A binder for this site had to cover a greasy, largely helical surface while also accommodating the acidic side chains beside it. Burying hydrocarbon is generally favorable, but shielding a carboxylate from water is costly unless it finds a polar partner. The target was an Hpt domain-containing protein from an Acidimicrobiia bacterium, and the binder was an antibody Fv.

Target: MEPVTTLVFNEESALAVVGGDREFLGTILGIFLEELPKAIETIDSAVANDDDDAVQKAAHKLKGEAGAIGAEAVAVAAKDLNDSARDRNIAAFSDQWAALRAEIERLIPVIQPYTG

Starting design: VH: EVQLQESGPSLVKPSQTLSLTCSVTGDSFTIGVWSWIRKFPGNKLEYMGYILILDFTNYHPSLKSRISITRDTSKNQYYLQLNSVTTEDTATYYCARNLGEYWGQGTSVTVSS VL: DIVLTQSPATLSVTPGDSVSLSCRASQSVGTKLHWYQQKSHESPRLLIKYASTLMSGIPSRFSGSGSGTDFTLSINSVETEDFGMYFCQQSKGFPLTFGGGTKLEIK

Residues are numbered sequentially along each chain, without an antibody numbering scheme. All structures and changes in binding described here were computed, and none was measured.

At the start, VH lay against target Val17, Phe24, Ile28, Ile31 and the stretch from Gly64 to Ala68. VL met target Asp21, Glu23, Phe24, Thr27 and Ile31.

## Variant 1: VH N98G

According to the prediction, VH N98G made the binder better at holding the target. In CDR-H3, Asn98 had rested against target Phe24, which glycine only grazed, while VL Lys32 gained a hydrogen bond to the backbone of target Glu23. Removing a polar amide from beside an aromatic ring may have eased crowding or the cost of shedding water. The mutation was kept.

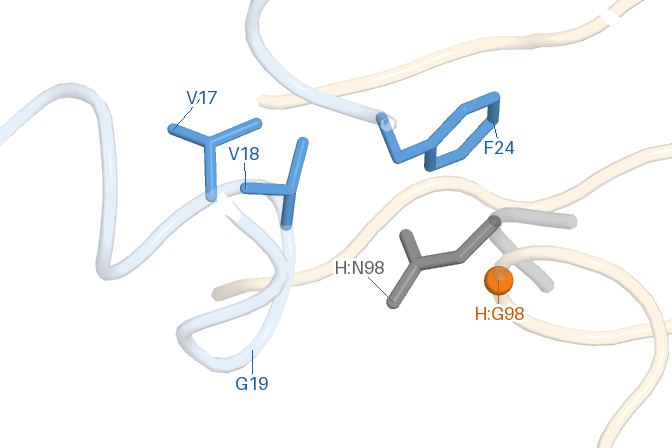
VH N98G near target Val17, Val18 and Phe24, with the old side chain in gray, the new residue in orange and the target in blue. Throughout, dashed lines are the polar contacts of just the one model drawn; some don't hold up in repeat predictions, and the text doesn't count them.

## Variant 2: VL Y50W

In the VL Y50W variant, the predicted interaction was greatly weakened relative to the best design so far. Tyr50, in CDR-L2, had lain against target Asp21 and Glu23, hydrogen-bonding to Asp21 and the Phe24 backbone. Tryptophan is bulkier and lacks the hydroxyl, but no reliable binding arrangement emerged to show which difference mattered. It was discarded.

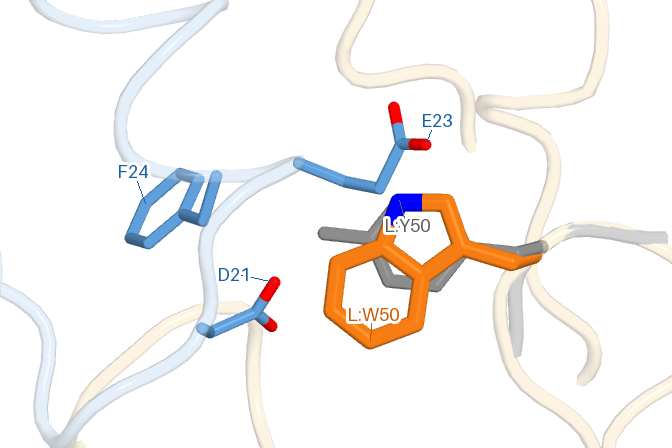
VL Y50W, laid onto the earlier design's pose, with target Asp21, Glu23 and Phe24.

## Variant 3: VH V33G and VH L52A

Carrying VH V33G and L52A, the modelled complex appeared far less stable than the best design so far. Val33 in CDR-H1 had covered target Phe24, and Leu52 in CDR-H2 had covered target Val17 and Ala68. The variant could not be placed on the target with confidence. Shortening both side chains plausibly hollowed out the hydrophobic contact, though their separate effects were unknown. Neither was retained.

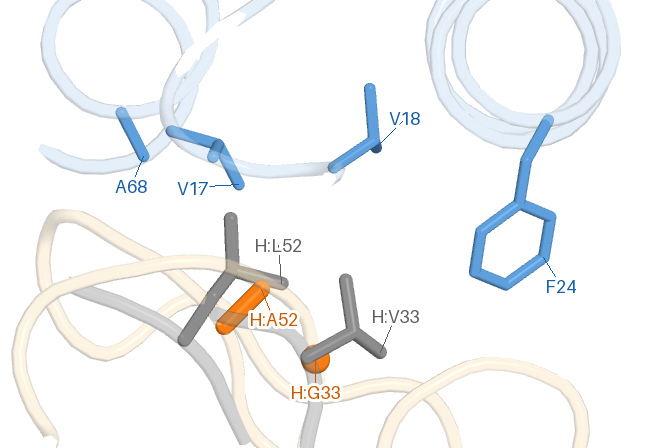
VH V33G and L52A, laid onto the earlier design's pose, with target Val17, Val18, Phe24 and Ala68.

## Variant 4: VH I53P

The predicted effect of VH I53P on binding was an improvement. Ile53, in CDR-H2, had touched target Val17 and Ala68, whereas proline reached only Val17. VH Ile31 and Leu52 also lost their hold on Val17, so the contacts did not explain the gain. Proline restricts the backbone and may have steadied a useful loop shape. It was carried forward.

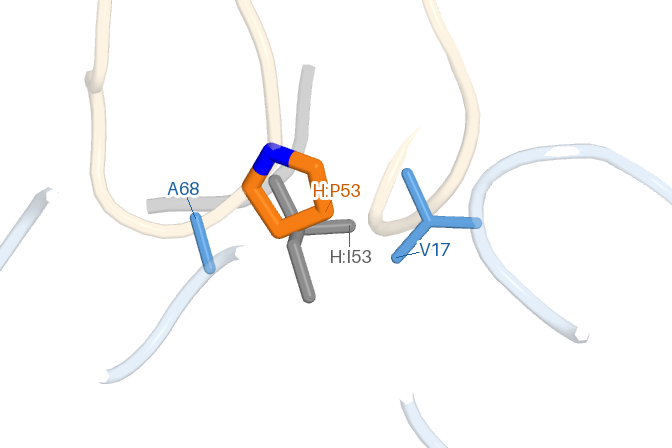
VH I53P beside target Val17 and Ala68.

## Variant 5: VH G98L and VL K32I

VH G98L with VL K32I was predicted to make the binder much worse at holding the target. Leucine restored packing against target Phe24. Isoleucine, in CDR-L1, gave up the lysine's hydrogen bond to the backbone of target Glu23 and scarcely reached that residue. Either crowding at VH 98 or the loss of a positive donor near an acidic surface could have been responsible. Both were dropped.

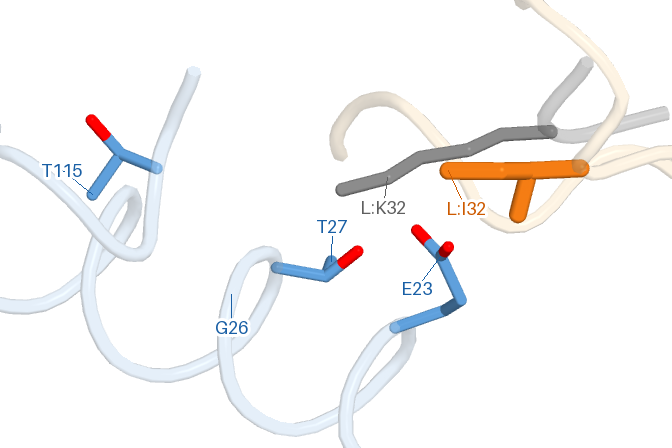
VL K32I with target Glu23, Gly26, Thr27 and Thr115.

## Variant 6: VL Y50N

In the VL Y50N variant, the computed interaction was sharply weakened. Asparagine still touched target Glu23, but lost the tyrosine's packing on Asp21 and its hydrogen bonds to Asp21 and the Phe24 backbone. Polarity alone seemed insufficient, probably because the short amide could not reach the same partners. Tyrosine stayed.

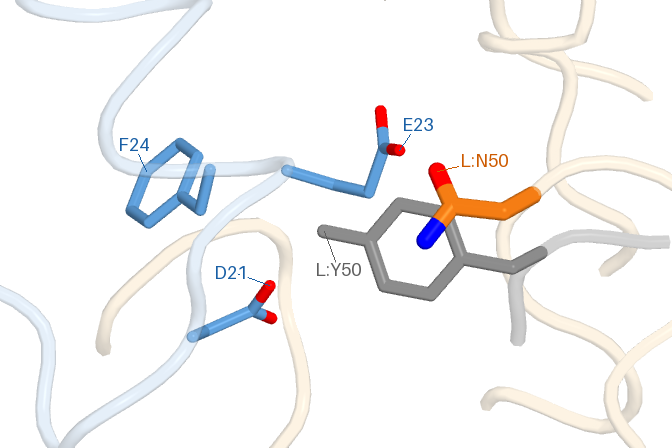
VL Y50N facing target Asp21, Glu23 and Phe24.

## Variant 7: VH F29I and VH L54D

With VH F29I and L54D, the predicted complex appeared about as stable as the best design so far. Position 29, in CDR-H1, made no lasting target contact with either side chain. In CDR-H2, Leu54 had lain over target Gly64 and Gly67, and aspartate kept only Gly64. This position apparently tolerated a charge, at least in this pairing. Neither mutation was adopted.

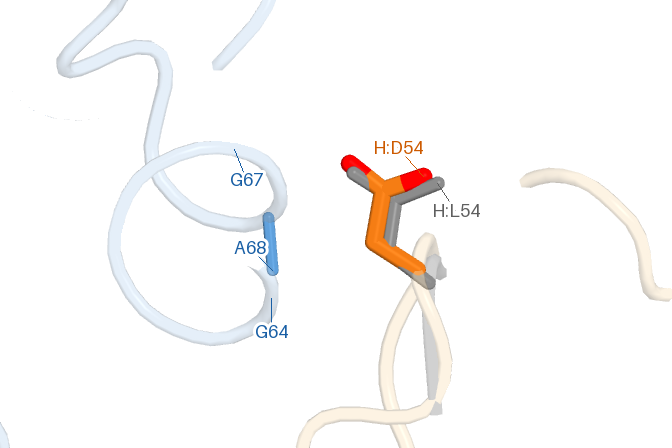
VH L54D near target Gly64, Gly67 and Ala68.

## Variant 8: VH L54A and VH L99V

The computed effect of VH L54A with L99V was a reduction in binding. Alanine lost touch with target Gly64 and Gly67, and VH Phe56 came away from target Ala68. Valine, in CDR-H3, still met target Phe24 as leucine had. Glycines leave a helix surface low, so alanine may have been too short to reach it, although valine could also have contributed. The pair was set aside.

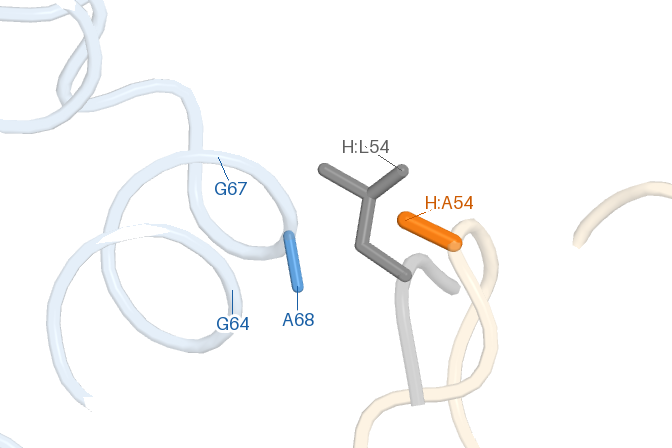
VH L54A near target Gly64, Gly67 and Ala68.

## Variant 9: VH L99I

According to the prediction, VH L99I left the binder no better or worse at holding the target. Leucine had packed against target Phe24, while isoleucine only brushed Phe24 and Asp21. The two isomers are similarly hydrophobic, and their difference in branching seemed to matter little here. The best design so far was unchanged.

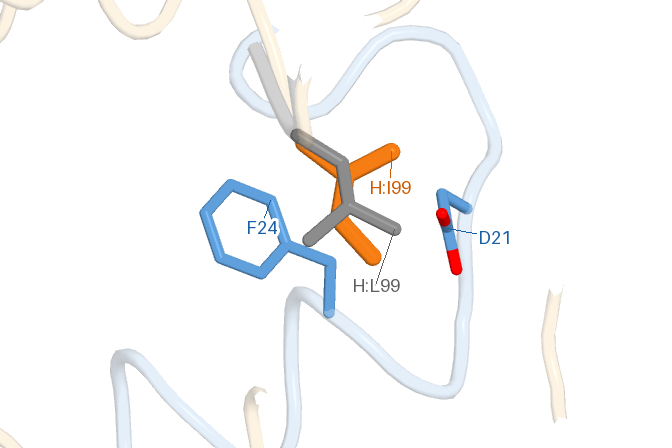
VH L99I beside target Asp21 and Phe24.

## Variant 10: VH P53Q and VL Y50F

In the variant combining VH P53Q and VL Y50F, the modelled interaction was weakened. Glutamine traded the proline's contact with target Val17 for packing on Ala68 and a hydrogen bond to its backbone. Phenylalanine kept contact with target Glu23 but lost the tyrosine's hydrogen bonds and its packing on Asp21. The missing hydroxyl was a plausible cause, as was a looser CDR-H2 without proline. Neither mutation was kept.

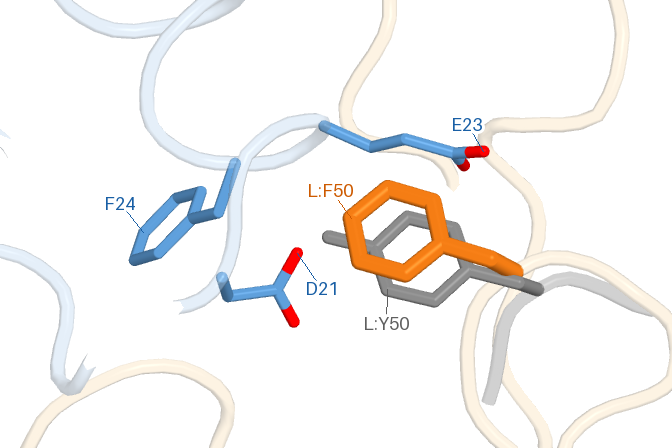
VL Y50F with target Asp21, Glu23 and Phe24.

## Variant 11: VH F56Y and VH L99I

Carrying VH F56Y and L99I, the predicted complex appeared more stable than the best design so far. In CDR-H2, Phe56 had touched target Glu65 and Ala68. Tyrosine kept these, extended to Phe32 and Ile69, and hydrogen-bonded to Glu35. Ile99 continued the packing on target Phe24. Since L99I alone had been neutral, tyrosine was the likelier source of the gain, its ring suiting the hydrophobic residues and its hydroxyl the carboxylate. Both were carried forward.

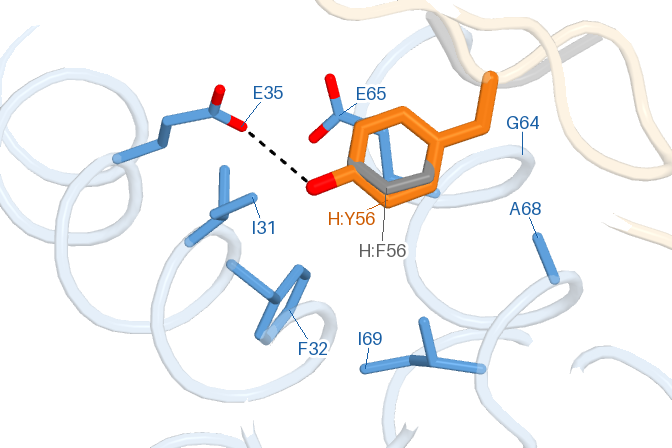
VH F56Y among target Phe32, Glu35, Glu65, Ala68 and Ile69.

## Variant 12: VL L96F

Judged against the best design so far, the predicted effect of VL L96F was neutral. Leu96, in CDR-L3, had only skimmed target Phe24 and Thr27, whereas phenylalanine pressed against both and reached Ile31. VH Asn58 also gained a hydrogen bond to target Glu35. The contacts did not reveal why this fuller interface brought no clear benefit. Leucine stayed.

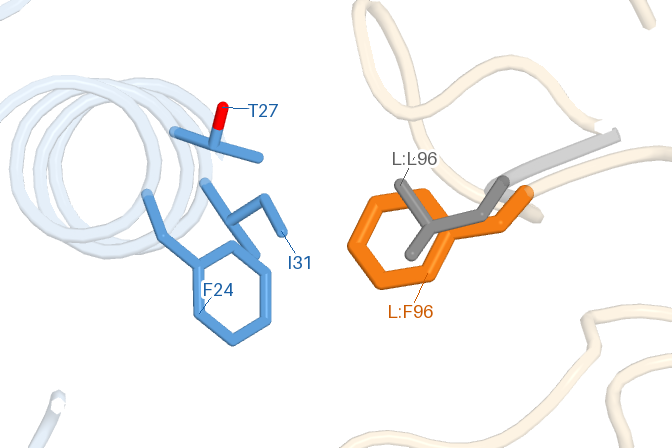
VL L96F with target Phe24, Thr27 and Ile31.

## Variant 13: VL S91Y

VL S91Y was predicted to leave the binder far worse at holding the target. This CDR-L3 position kept its backbone hydrogen bond to target Thr27, and the new ring met Glu23 and Phe24. However, VH Tyr50 lost target Ile31, and VH Tyr56 lost target Glu35 and Ile69. The bulky side chain probably acted as a wedge that displaced VH. It was rejected.

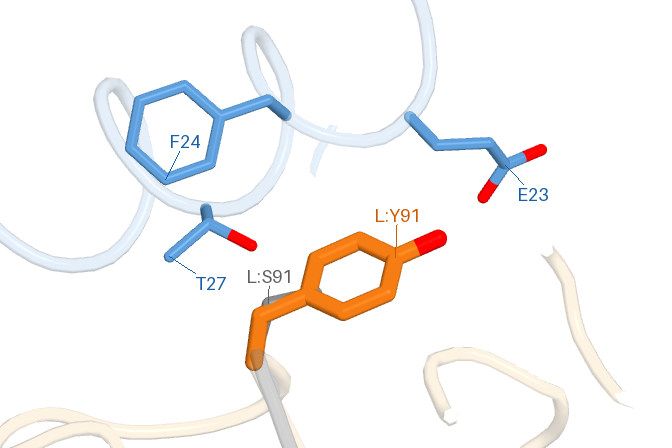
VL S91Y beside target Glu23, Phe24 and Thr27.

## Variant 14: VH N58K and VL L96F

In the variant with VH N58K and VL L96F, the computed interaction was strengthened. Asn58, in CDR-H2, had hardly reached target Ile31 and Glu35. Lysine lay along Ile31 and formed a salt bridge with Glu35, making use of both its hydrocarbon stem and its charged tip. Phe96 again covered target Phe24, Thr27 and Ile31. The neutral result for L96F alone pointed to lysine, either by itself or together with the ring. Both were kept.

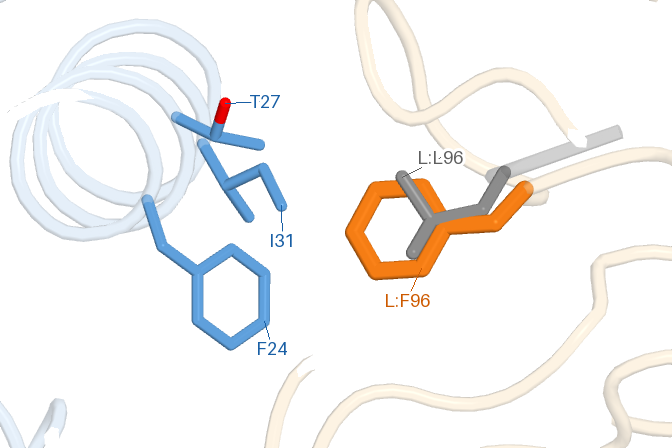
VL L96F against target Phe24, Thr27 and Ile31.

## Variant 15: VH Y56F

Carrying VH Y56F, the modelled complex appeared less stable than the best design so far. Removing the hydroxyl cost the hydrogen bond to target Glu35 and the packing on Phe32, Ala68 and Ile69, leaving only Glu65. This reversal isolated the tyrosine's contribution and suggested that its hydrogen bond also seated the ring. Tyrosine was retained.

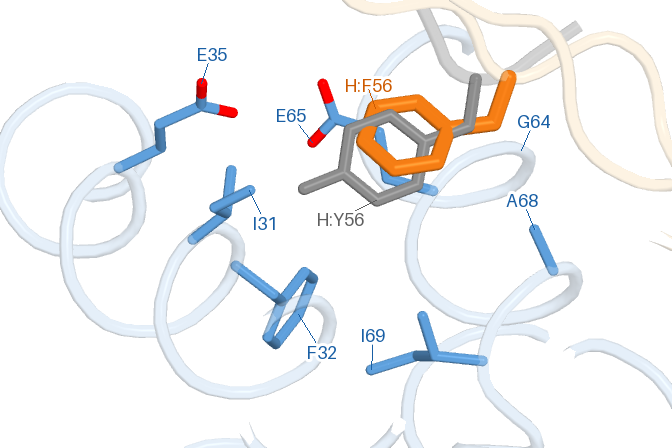
VH Y56F with target Phe32, Glu35, Glu65, Ala68 and Ile69.

## What the target asked of a binder

The best design overall was variant 14, combining VH I53P, F56Y, N58K, N98G and L99I with VL L96F. Its interface was modelled with confidence, and it was predicted to bind far better than the starting design.

Final design: VH: EVQLQESGPSLVKPSQTLSLTCSVTGDSFTIGVWSWIRKFPGNKLEYMGYILPLDYTKYHPSLKSRISITRDTSKNQYYLQLNSVTTEDTATYYCARGIGEYWGQGTSVTVSS VL: DIVLTQSPATLSVTPGDSVSLSCRASQSVGTKLHWYQQKSHESPRLLIKYASTLMSGIPSRFSGSGSGTDFTLSINSVETEDFGMYFCQQSKGFPFTFGGGTKLEIK

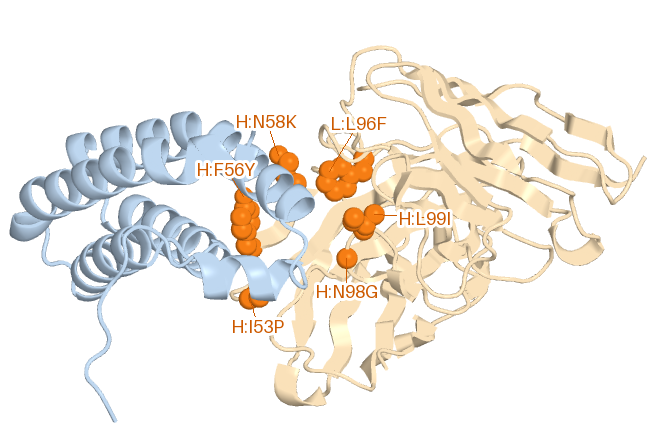
The whole final complex, with the target in pale blue, the binder in pale orange and the side chains that differ from the start as orange spheres.

The predictions favored hydrophobic cover over target Phe24 and Ile31, supplied by VH Val33, Tyr50 and Ile99 and VL Phe94 and Phe96. They also favored polar partners for the surrounding acids: tyrosine at VL 50 for target Asp21, and tyrosine at VH 56, probably aided by lysine at VH 58, for target Glu35. Glycine was preferred at VH 98, proline at VH 53 and the small serine at VL 91. Less certainly, VH 54 needed enough length to reach target Gly64.

The predictions argued against replacing VL Tyr50 or VH Tyr56, adding bulk at VL 91, shortening VH Val33 and Leu52 together, and pairing leucine at VH 98 with isoleucine at VL 32. Added contact was no guarantee of better predicted binding, especially when it came at the expense of existing hydrogen bonds.